Side-chain replacements in a minibinder against a Flavobacteriaceae DUF4476 protein

The target was a DUF4476 domain-containing protein from Flavobacteriaceae, possibly a single domain of it: MKILLFLFISVFSFKTSPVVEEVRNQFPEISSEEQADNFIEQLTKDASAEAKSYIAAMNFMKSRFVKNPFTKLKYFKIGKKELDAVILNNPKNIEMRYIRYLMQKQIPGFLNYSDNIEEDFKLLSTQLVESNYNNTFKLKIINNMLLVSNLTDNEKEILTKLETNI

The starting design was a 65-residue minibinder with three helices: MSRDDASLDELEELLDRADDPADREELAAVLTALLFGPPELDEEEQRRIFRRLRRRIRGEDDDDD

The target site combined hydrophobic side chains, including P69, F70, L73, F76 and F110, with basic ones such as R64, K72 and K77. The binder's first two helices lay along target residues 69 to 77, the following loop reached toward target F60 and Q106, and the third helix met target P108 and F110. All structures and binding effects described here were computed, and none was measured. Each round was made on the best design so far, called the baseline, and compared with it.

For the variant carrying A6F and F36S, binding to the target probably deteriorated. Binder A6 had formed backbone hydrogen bonds with target F110 and N112, while binder F36 had nestled among target F60, R64, F76, M103 and Q106. Serine could hardly fill that space, but the variant could not be placed reliably, and either replacement may have been responsible.

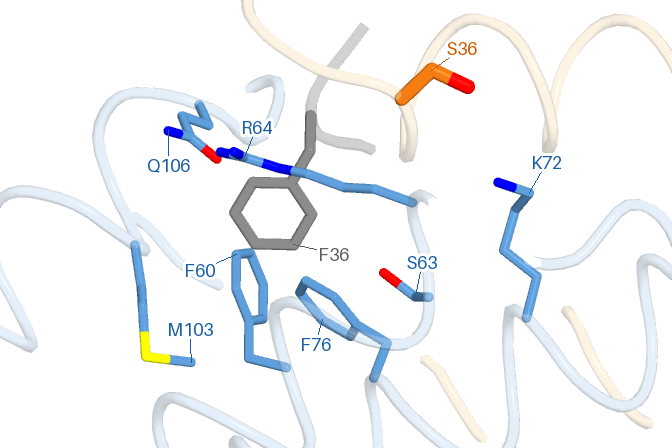
F36S beside target F60, R64, F76, M103 and Q106, with the old side chain in gray, the new one in orange and target residues in blue. Dashes in these pictures mark polar contacts in a single prediction; the discussion ignores those that don't recur across predictions.

The prediction for R47D with F50L was worse binding. Both original side chains projected from the binder's third helix onto target F110. Aspartate shortened the side chain and reversed its charge, and leucine removed a ring, but no dependable model of the complex emerged to show the consequences.

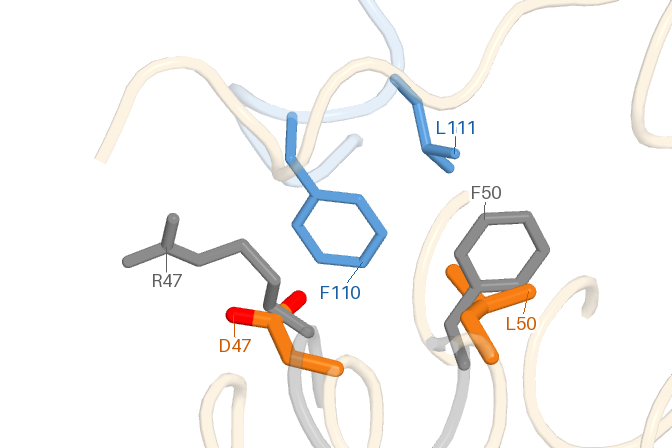
R47D and F50L, overlaid on the baseline pose, near target F110 and L111.

In the L31W and F50S variant, predicted recognition of the target was poorer. Binder L31, in the second helix, had rested against target P69, and binder F50 against target F110. Tryptophan may have crowded the first contact, or serine uncovered the second, although the variant's position was too uncertain to tell.

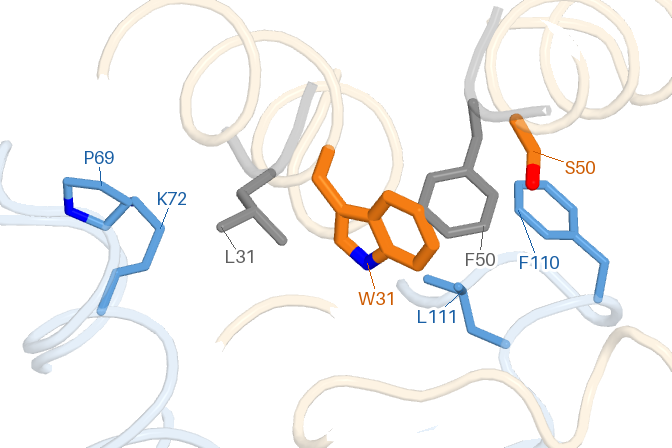
L31W and F50S, overlaid on the baseline pose, with target P69, K72, F110 and L111.

The next round combined L34A, Q46M and F50L, which greatly improved predicted binding. In the binder's second helix, A34 touched target P108, where leucine had touched F110 and L111. In the third helix, M46 kept the contact with target F110 and added P108, while binder L50 still met target F110. Flexible, nonpolar methionine plausibly suited these rings better than glutamine, though no single replacement could be credited. A ring at binder position 50 was evidently dispensable in this setting. All three replacements entered the baseline.

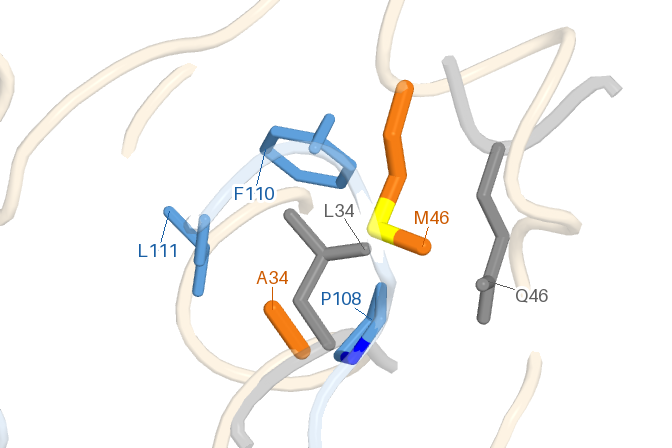
L34A and Q46M beside target P108, F110 and L111.

Where R24F and A28S were made, the binder's computed affinity climbed. Both lay in the second helix. Binder R24 had by then no stable target contact, whereas F24 lay against target P69 and F70, and binder S28 preserved alanine's contact with target P69. Covering this hydrophobic patch with a ring was the likelier source of the gain, but was not tested alone. Both replacements were carried forward.

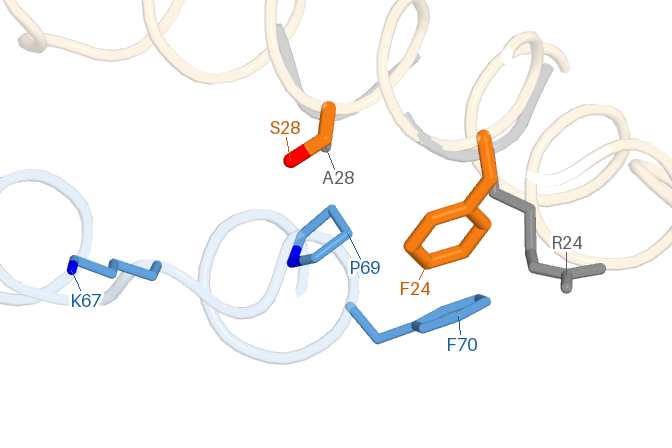
R24F and A28S with target K67, P69 and F70.

For the L11H, F36L and E43S variant, binding probably deteriorated sharply. Binder H11 pressed more closely on target L111 than leucine had. Binder L36 gained a backbone hydrogen bond to target R64 but no longer reached F76 or M103. Binder S43 only grazed target P108 and G109, giving up glutamate's hydrogen bonds to the backbone of G109 and F110. Shorter side chains thus appeared to loosen two regions at once.

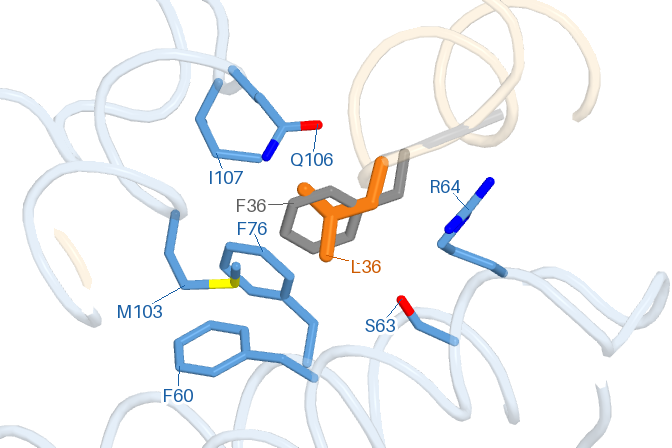
F36L among target F60, R64, F76, M103, Q106 and I107.

In short, L35M with M46K was predicted to give much worse binding. Binder L35, in the loop, had contacted target K72 and F76, and binder M46 had covered target P108 and F110. A charged lysine would be expected to suit those nonpolar rings poorly, but without a trustworthy bound structure the loop replacement remained a possible cause too.

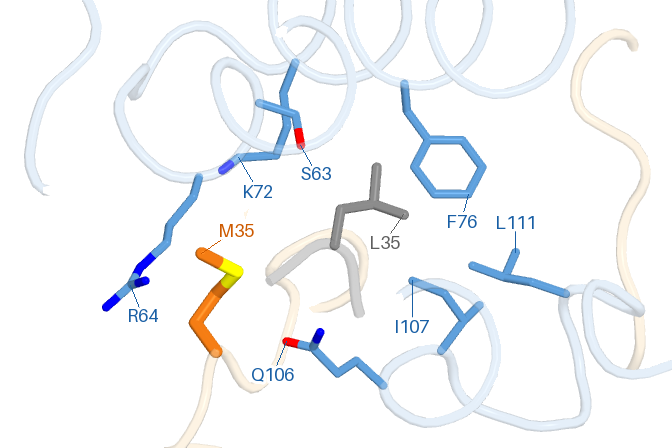
L35M, overlaid on the baseline pose, near target K72, F76 and I107.

In the R3D, D16P and F36I variant, modelled recognition was far poorer. Binder position 3 made no lasting contact in either form. Binder P16 still touched target F70, although proline may have strained the first helix. Binder I36 retained target F60 and F76 but lost R64, M103, Q106 and I107, suggesting that a branched aliphatic side chain could not span the pocket.

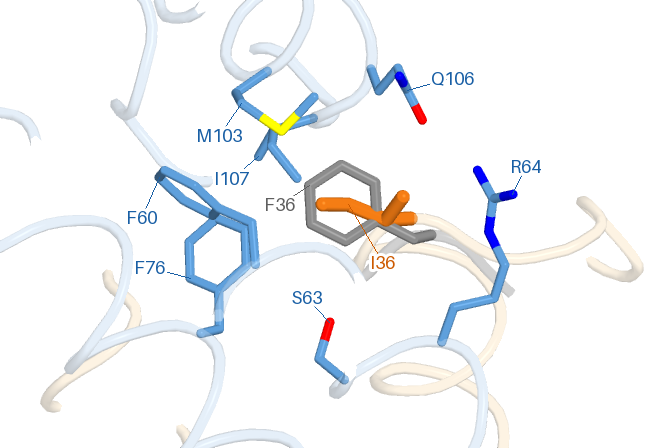
F36I with target F60, R64, F76, M103, Q106 and I107.

Another round introduced D4S, L8E and L50R, which greatly worsened predicted binding. Binder position 4 stayed clear of the target. Binder E8, in the first helix, lost target L73 but formed a salt bridge with K80, and binder R50 added a hydrogen bond to the backbone of target F110. Elsewhere, binder F36 parted from target F76. The new polar contacts apparently failed to repay the cost of placing charges on hydrophobic surfaces.

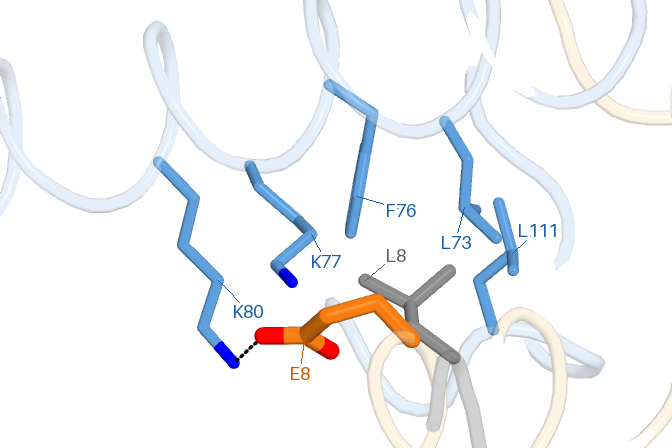
L8E beside target L73, F76, K77 and K80.

Where S7T and F24Y were made, expected affinity was roughly preserved. Neither serine nor threonine at binder loop position 7 engaged the target consistently. Binder Y24 kept target P69 but lost F70, so the added hydroxyl seemed tolerated without offering an advantage. The baseline was retained.

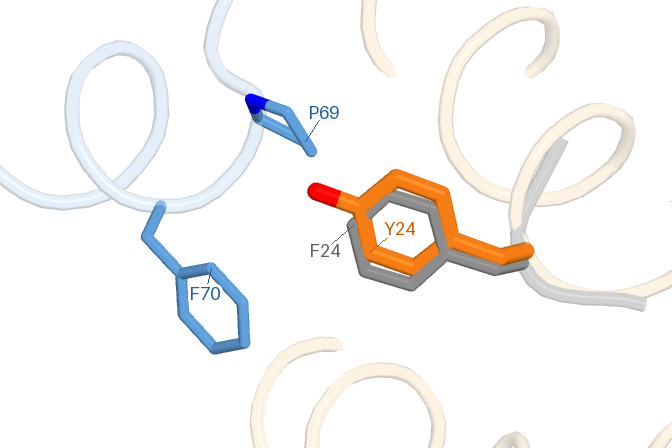
F24Y next to target P69 and F70.

For the L8I and T32D variant, binding probably persisted about unchanged. Binder I8 kept leucine's contacts with target L73, F76 and K77 and added L111. In the second helix, binder D32 formed a salt bridge with target K72, which threonine had merely brushed. The added contacts brought no evident benefit, perhaps because pairing charges also strips them of water, and neither replacement was kept.

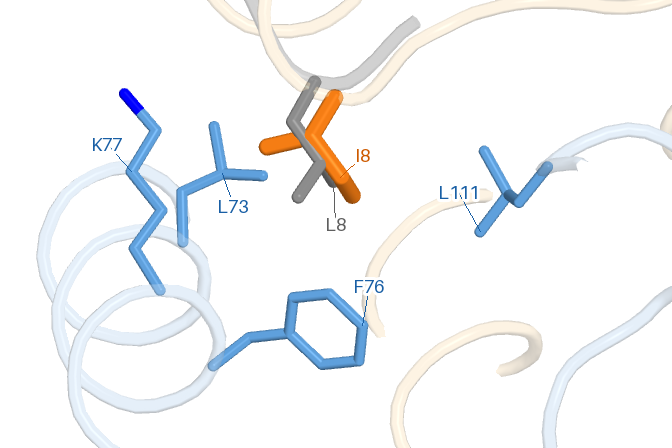
L8I among target L73, F76, K77 and L111.

The predicted result of R3H with F36S was weaker binding. Binder position 3 remained out of steady contact, while binder S36 gave up the entire pocket formed by target F60, R64, F76, M103, Q106 and I107. Loss of the aromatic ring was therefore the most plausible cause.

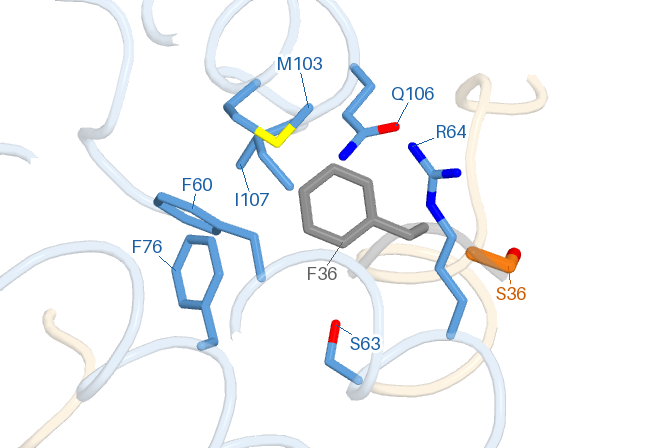
F36S with target F60, R64, F76, M103, Q106 and I107.

In the D4E and E43L variant, recognition of the target was predicted to be poorer. Binder E4 made only a glancing contact with target F110. Binder L43 still lay against that ring, but lost target P108 and the hydrogen bonds to the backbone of G109 and F110. This target loop seemed to favor a hydrogen-bond acceptor, which leucine's side chain could not supply.

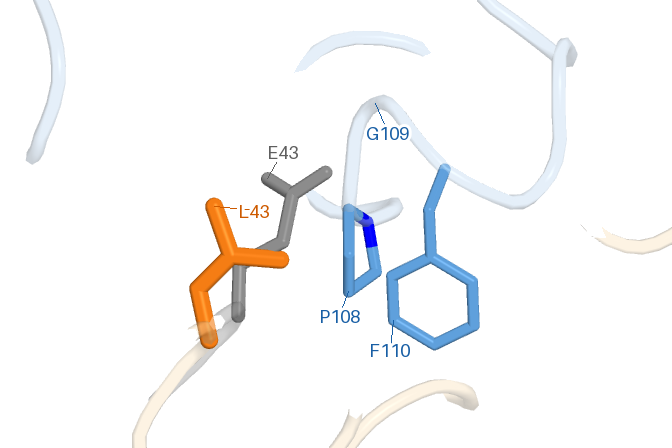
E43L beside target P108, G109 and F110.

Next came R3L, A34N and F36Q, which together made computed binding much worse. Binder R3 had been free of the target, A34 had touched target P108, and binder F36 had filled the pocket around target F60 and F76. Polar amides were presumably ill suited to these largely nonpolar surroundings, though the variant's own contacts could not be established.

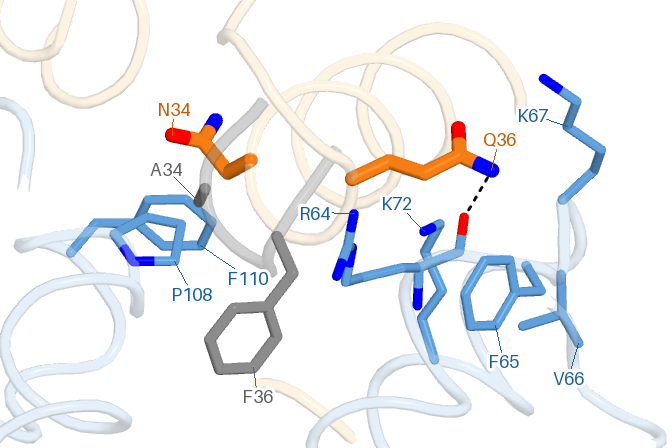
F36Q and A34N with target R64, F65, K72, P108 and F110.

Where E12R and L15F were made in the first helix, predicted affinity fell steeply. Binder R12 kept target F70 but lost L73 and glutamate's salt bridge with K77. Binder F15 met target P69 and F70, as leucine had. Charge reversal near a lysine offered a natural explanation, although the larger ring may also have disturbed its neighbors, since binder D16 and S28 lost their contacts with that patch.

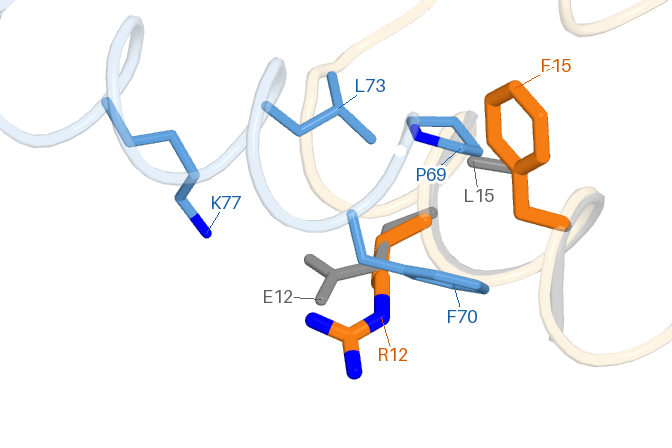
E12R and L15F near target P69, F70, L73 and K77.

For the A6V and L31T variant, binding probably improved. In the binder's opening loop, V6 restored a backbone-to-backbone hydrogen bond with target F110, which A6 had made at the start but no longer held. Binder T31 retained leucine's contacts with target P69 and L73. Nearby, binder L11 and L35 reached target L73, and the L35 backbone gained a hydrogen bond to target K72. Valine may have favored an extended backbone, and the smaller threonine may have allowed a closer fit. Both joined the baseline.

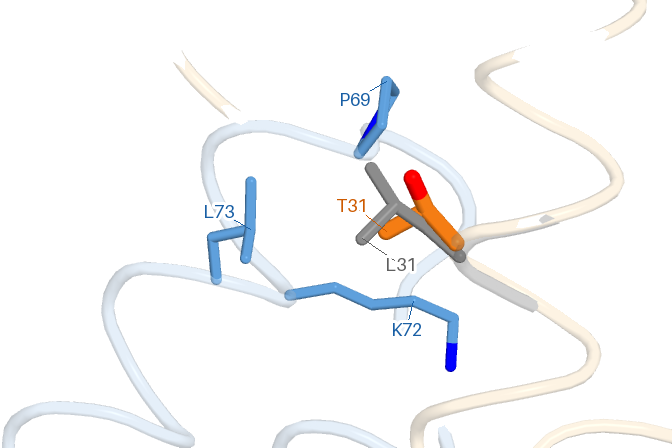
L31T beside target P69, K72 and L73.

In brief, V30Y with T32V was predicted to bind less well. In the second helix, binder Y30 made fuller contact with target F110 than valine had, while binder V32 only skimmed target K67 and K72. Elsewhere, binder L8, E12 and F24 lost target L111, L73 and P69, respectively. The bulky tyrosine may have shifted the binder, but other contacts were gained as well, so the explanation remained unclear.

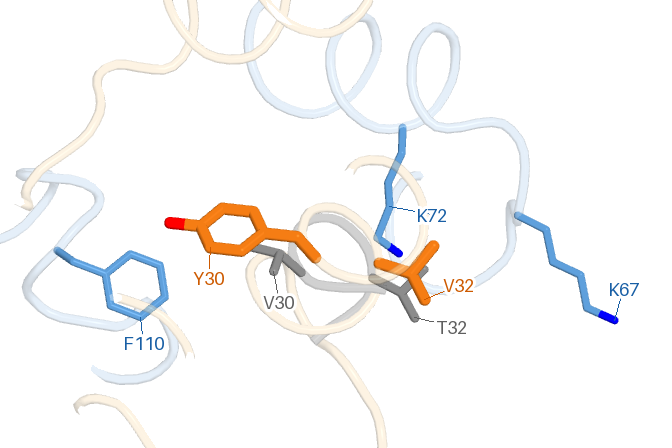
V30Y and T32V with target K67, K72 and F110.

In the F36L and G37A variant, modelled recognition was much poorer. Binder L36 retained only target R64 from phenylalanine's pocket, and binder A37 lightly touched target R64, where glycine had grazed K72. The backbone hydrogen bond from binder L35 to target K72 also disappeared. An underfilled pocket and a less flexible loop could both have contributed.

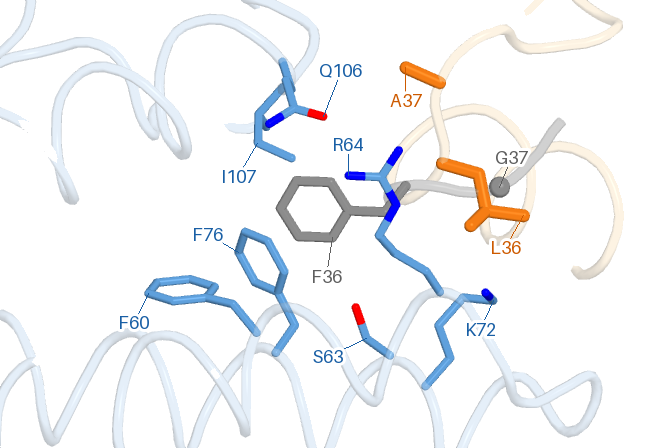
F36L and G37A near target F60, R64, K72, F76 and Q106.

The best design overall carried A6V, R24F, A28S, L31T, L34A, Q46M and F50L. Its interface was modelled with confidence, and it was predicted to bind far better than the starting design. Its sequence was: MSRDDVSLDELEELLDRADDPADFEELSAVTTAALFGPPELDEEEMRRILRRLRRRIRGEDDDDD

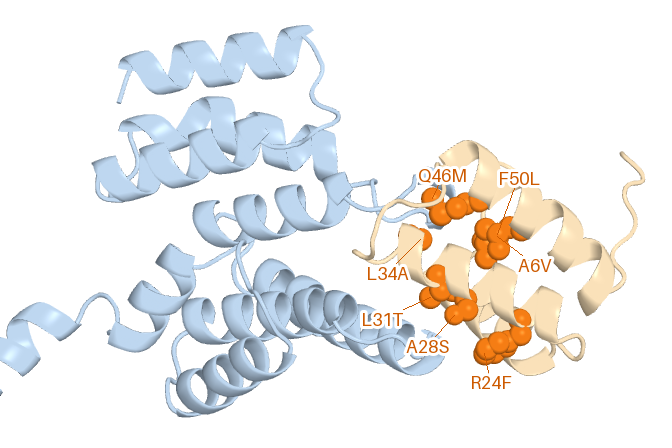
The whole final complex, with the target in pale blue, the binder in pale orange and the side chains that differ from the start as orange spheres.

Taken together, the predictions favored phenylalanine at binder position 36, in the pocket lined by target F60, F76 and M103. Every variant with serine, leucine, isoleucine or glutamine there fared worse, although each carried other replacements too. Along target P69, F70, L73 and F76, they favored nonpolar side chains at binder positions 8, 11, 15 and 35, an aromatic ring at 24, and small residues at 28 and 31. The best design also kept acidic binder D9 and E12 opposite target K77.

Around target P108 to F110, the preferred combination was valine at binder position 6, alanine at 34, methionine at 46 and leucine at 50, with binder R47 retained and E43 hydrogen-bonded to the target backbone. The predictions argued against charges at binder positions 8, 46 and 50, charge reversal at 12, proline within the first helix, and loss of glutamate at 43. Because replacements came in groups, these preferences remained inferences, but added salt bridges and hydrogen bonds did not rescue predicted binding in variants that gave up hydrophobic fit.